Client: The site I want to bind has a tryptophan in one of its loops. It belongs to a PemK/MazF family toxin from a type II toxin-antitoxin system of Verrucomicrobiota.

The target sequence is: MNQWDIVSWQPPGWPEPHPAVIVSHPGRAANKPDVEVILCSTKRAGWKAEAHEVILDEADGLDWPTLCKCDLIYAVSRKALGAKRGHVSDQRKGPLARTLLAAHGWAAWM

My starting design, an 89-residue minibinder, is: MSEARRELREARRRYERMTDPEEKFRFFIDFMERMRRILPDTPEARRIQRAGDHVARIVAGESDDGPFDDEDKLAMIDELLERLERLLF

Co-folded model of the target and the binder:
Amino acid sequence: MNQWDIVSWQPPGWPEPHPAVIVSHPGRAANKPDVEVILCSTKRAGWKAEAHEVILDEADGLDWPTLCKCDLIYAVSRKALGAKRGHVSDQRKGPLARTLLAAHGWAAWM
Amino acid sequence: MSEARRELREARRRYERMTDPEEKFRFFIDFMERMRRILPDTPEARRIQRAGDHVARIVAGESDDGPFDDEDKLAMIDELLERLERLLF
């Protein structure tokens, strides 16, 4: 698995899988049994992304405009991750990284 | 290809005459099942089919993304039908 891969993940107790973006360091994503992900959900027509959300779409390999919710990072076993759905485009890596830092209050310490 | 074009045109005509959201939702779910059998086997068509299947799950109330009200569901159907139009015509 690679940093910025978009994979299928069904959180425990949820009725269906969701896209999840691998945000871990490349070394962890490639080599460790657990990886860190952020969850995505379907974007409604007309929805304006909130401060903690980044929109991903067909440019990132997703089937529908999708909100990537940067305010909660999940630690998950790589064995719980399903099929690769896509990969975050180069255009979107910067916005995701900045939104992750901001959503967790980390940008204040940069 | 021509079977998919005819199916889309007929489906849009029938859909536009419907007024009941629940009838529209059931119609769309069945429509996407029919399209799976007749869309061309190309990467673009497969992507649109996956998007349509996603919308079908939402309108069936089978998505955890919710809540989606009827207006949300209808807008998603309309957007999907437009994507199919662009694919086929």

Consultant: That is the target's Trp64, and the binder faces the site with helix 3, helix 4 and the loop between them. All structures and binding effects here are a model's predictions, presumably reasonable but not measured. Each step is compared with the reference, the best design so far.

Client: What does E62R do, in the binder's loop?

Consultant: It is level by the score, so the reference stays. Glutamate and arginine both only graze the target's Glu16, probably too lightly for charge to matter.

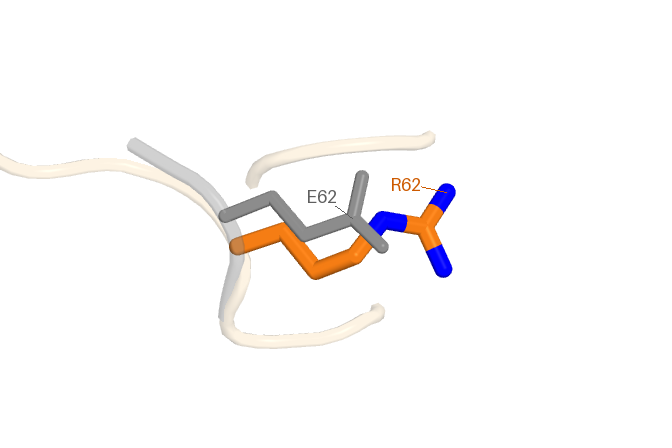
E62R, with no target residue near enough to draw; close-ups show old side chains in gray, new ones in orange and target residues in blue. Each close-up shows one of several predicted models, with close polar atoms joined by dashes; the description keeps to bonds found in a majority of the models.

Client: And R83K, in helix 4?

Consultant: Predicted binding is about the same, and Arg83 stays. Arginine forms a salt bridge with the target's Glu58 and a hydrogen bond to the backbone of its Asp63. Lysine holds neither, so those links seem dispensable here.

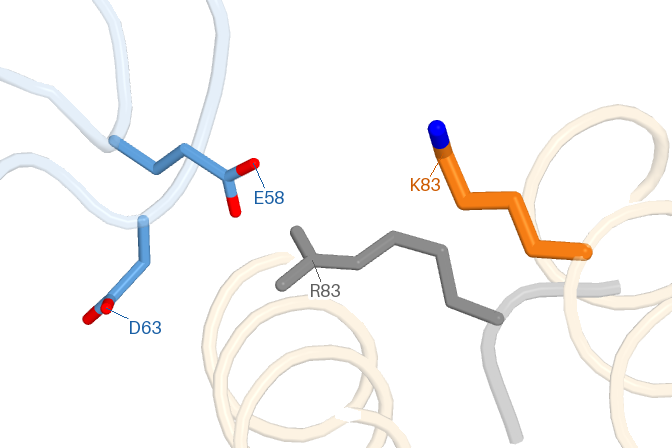
R83K with the target's Glu58 and Asp63.

Client: What about R47D, in helix 3?

Consultant: That is a far poorer predicted binder. Arg47 only brushes the target's Asp63, yet with aspartate the model cannot place the binder confidently. Repulsion between neighboring carboxylates is a plausible cause.

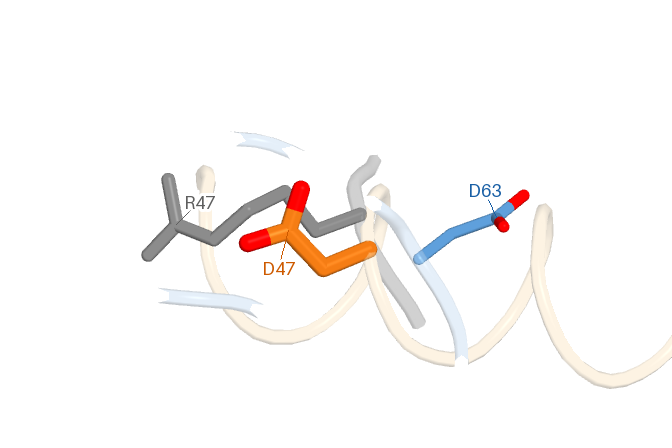
R47D with the target's Asp63.

Client: How does E79F fare, in helix 4?

Consultant: By the score it is greatly inferior. Glu79 lies against the target's Trp64, whereas the phenylalanine variant has no reliable pose. A rigid ring may be too bulky there.

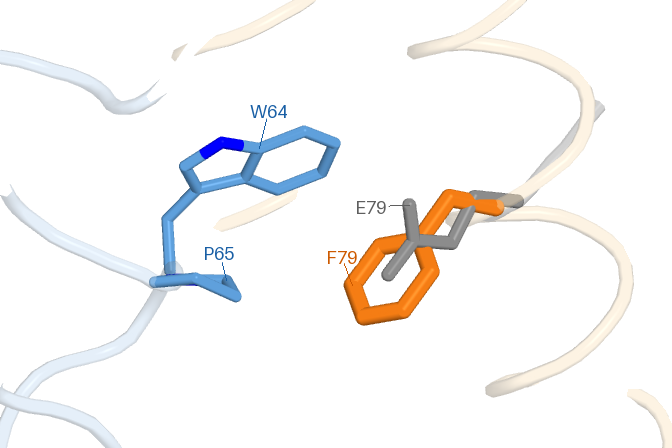
E79F with the target's Trp64 and Pro65.

Client: And E79Q at the same position?

Consultant: The score hardly moves, so Glu79 stays. Glutamine makes only light contact with the target's Ala45 and Trp64. Taken with phenylalanine, this suggests that a flexible polar side chain fits and the charge is optional.

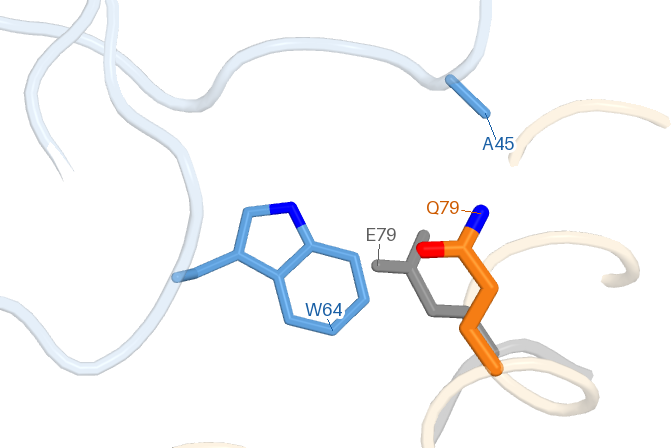
E79Q with the target's Ala45 and Trp64.

Client: What happens with V55M, in helix 3?

Consultant: It gives a far better predicted binder and becomes the reference. Valine rests on the target's Trp64, while methionine barely reaches it, so local contact does not explain the gain. Elsewhere, binder Arg47 settles against the target's Glu58 and Asp63, though some other contacts go. Methionine suits a helix better than branched valine and may alter how this one sits.

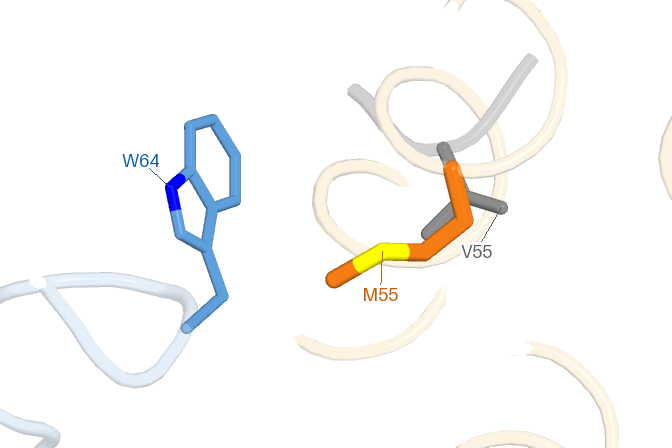
V55M with the target's Trp64.

Client: With Met55 in place, what about M76F in helix 4?

Consultant: The result is inferior by the score and is set aside. Methionine skims the target's Thr42, while phenylalanine leans on its Trp64. Meanwhile binder Arg47 leaves the target's Glu58, and binder Ile58 leaves Thr42. The new ring contact evidently is not enough in this design.

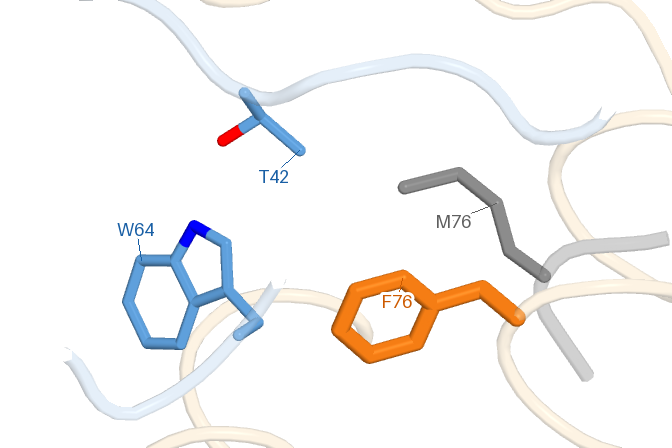
M76F with the target's Thr42 and Trp64.

Client: And A51Y, in helix 3?

Consultant: It is neither a better nor a poorer predicted binder, so Ala51 stays. Alanine already sits against the target's Trp64, and tyrosine extends that contact to its Pro65. Losses elsewhere, including binder Arg83's hydrogen bond, may offset the addition.

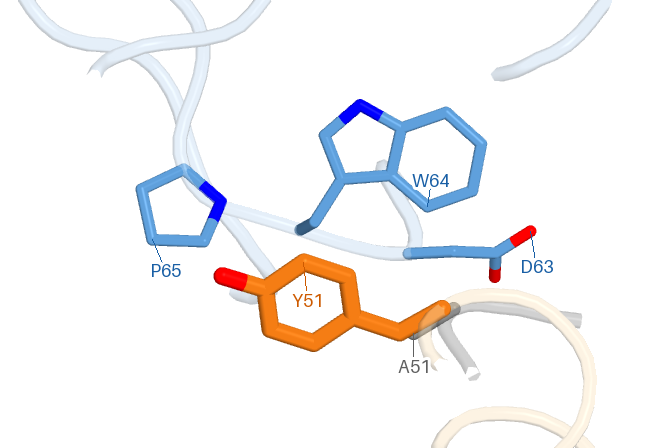
A51Y with the target's Asp63, Trp64 and Pro65.

Client: What does F68L do, in the loop?

Consultant: It makes a much poorer predicted binder. Phenylalanine lies against the target's Thr42 and Arg44, while leucine keeps no lasting contact. The reach and flat face of the ring probably matter more than hydrophobicity alone.

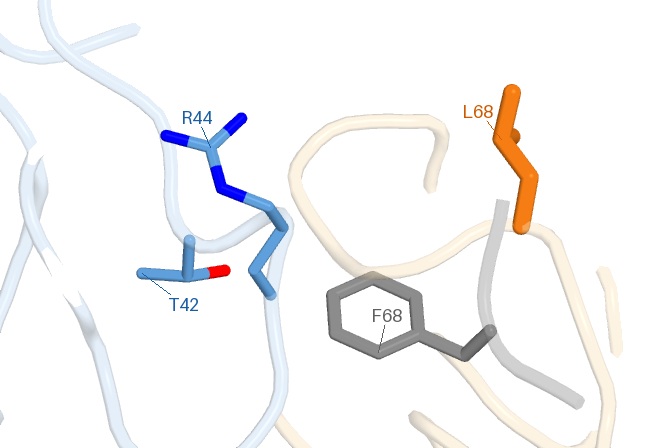
F68L with the target's Thr42 and Arg44.

Client: How about R50E, in helix 3?

Consultant: This one is inferior by the score, by a wide margin. Arg50 rests on the target's Asp63 and forms a salt bridge with it. With glutamate, no convincing complex emerges, presumably because attraction turns into repulsion.

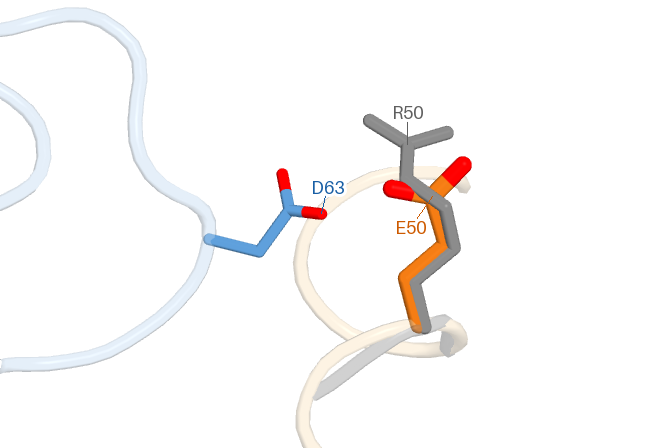
R50E laid onto the reference's pose, with the target's Asp63.

Client: What if D65E, in the loop, is combined with M76F?

Consultant: The pair is superior by the score, and both changes enter the reference. Like aspartate, Glu65 lies against the target's Ser41 and Thr42 and hydrogen-bonds to Thr42's side chain and backbone. Phe76 again meets the target's Trp64, and binder Pro67 regains a backbone hydrogen bond to the target's Arg44.

Since M76F alone was inferior, the longer glutamate appears to tip the balance, though its contacts do not show how. D65E is not tested alone, so it may help independently or only alongside the ring.

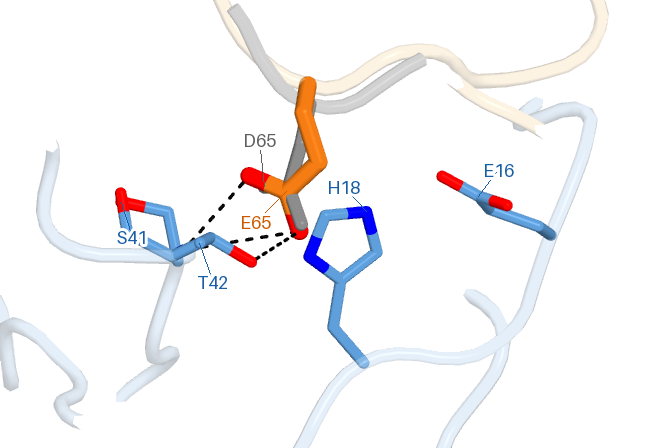
D65E with the target's Glu16, His18, Ser41 and Thr42.

Client: And E44Y, in the binder's helix 3?

Consultant: A better predicted binder results, and it becomes the reference. Glutamate has no stable target contact, and tyrosine just reaches the target's Glu58. Binder Arg47 returns to Glu58 and gains a salt bridge with the target's Asp63, while binder Met55 settles on the target's Trp64. A few other contacts lapse. Removing a negative charge near this acidic patch may matter as much as adding the ring.

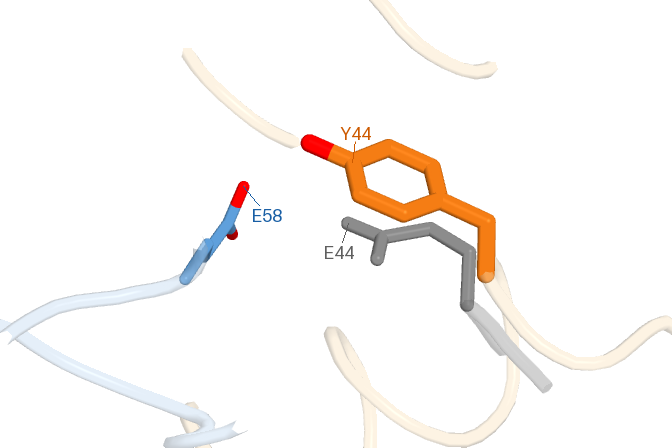
E44Y with the target's Glu58.

Client: What about F76L, in helix 4?

Consultant: By the score, it is markedly inferior. In the current reference, Phe76 lies across the target's Thr42, Lys43 and Arg44. Leucine only grazes Lys43, and seems too small to cover that stretch.

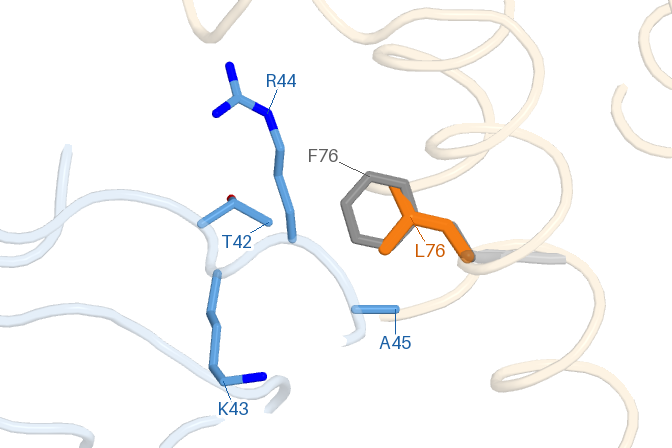
F76L with the target's Thr42, Lys43, Arg44 and Ala45.

Client: And F76R?

Consultant: It too is a far poorer predicted binder. The ring's contacts give way to an uncertain pose. Arginine has length, but it brings positive charge toward the target's Lys43 and Arg44, which probably repel it.

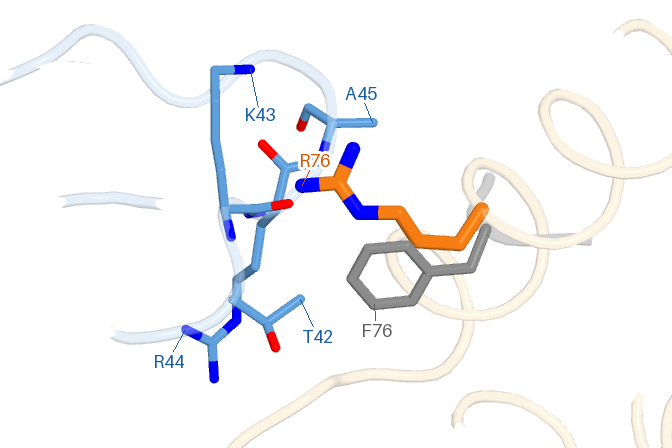
F76R laid onto the reference's pose, with the target's Thr42, Lys43, Arg44 and Ala45.

Client: How do R47Y and R50K fare together, in helix 3?

Consultant: They are far inferior by the score. Both arginines form salt bridges with the target's Asp63, and the variant has no dependable pose. Tyrosine removes a charge, and lysine offers fewer hydrogen-bonding options than arginine, but the blame cannot be divided between them.

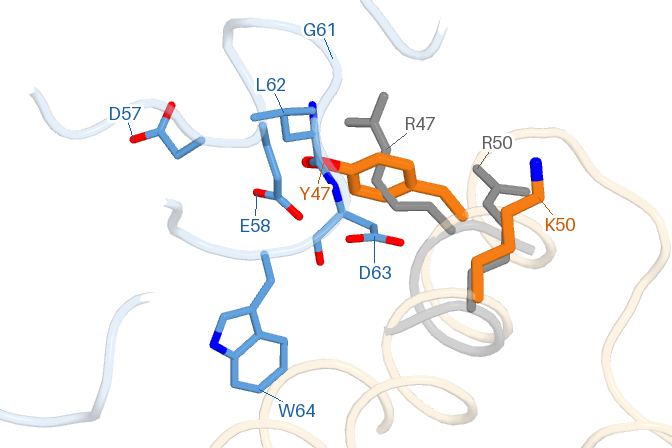
R47Y and R50K with the target's Asp57, Glu58, Gly61, Leu62, Asp63 and Trp64.

Client: What does D64S do, in the binder's loop?

Consultant: The outcome is a much poorer predicted binder. Binder Asp64 nestles against the target's Pro15 and Glu16 and hydrogen-bonds to Glu16's backbone and to His18. With serine, the model finds no trustworthy placement. Aspartate's hydrogen bonds apparently outweigh the cost of sitting near another acid.

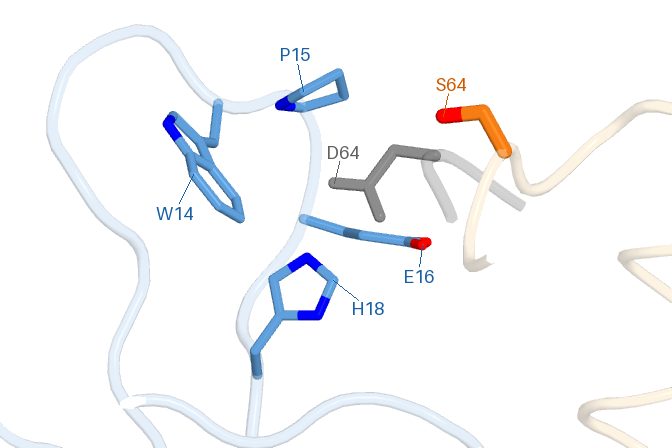
D64S laid onto the reference's pose, with the target's Trp14, Pro15, Glu16 and His18.

Client: Which design is best overall?

Consultant: The one carrying E44Y, V55M, D65E and M76F. It is a far better predicted binder than the start, and its interface is modelled with confidence.

Its sequence is: MSEARRELREARRRYERMTDPEEKFRFFIDFMERMRRILPDTPYARRIQRAGDHMARIVAGESDEGPFDDEDKLAFIDELLERLERLLF

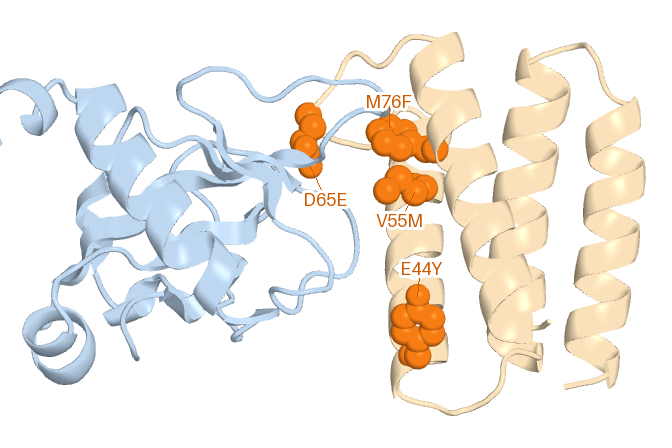
The final complex, with the target in pale blue, the binder in pale orange and side chains that differ from the start as orange spheres.

Client: So what does this target want from a binder?

Consultant: Facing the target's acidic Glu58 and Asp63, the predictions favor arginines at binder positions 47 and 50, with tyrosine over glutamate at 44. Beside the target's Trp64, they favor methionine over valine at binder position 55.

Along the target's Thr42 to Arg44, they favor aromatic rings: binder Phe68, and Phe76 when accompanied by Glu65. Binder Asp72 adds a salt bridge to the target's Arg44, though it is never varied. In the binder's loop, they favor Asp64 and Glu65, whose hydrogen bonds reach the target's Glu16, His18 and Thr42.

The changes tried at binder positions 51, 62 and 83 make little difference. The predictions argue against acids at 47 or 50, leucine at 68 or 76, arginine at 76, serine at 64 and phenylalanine at 79.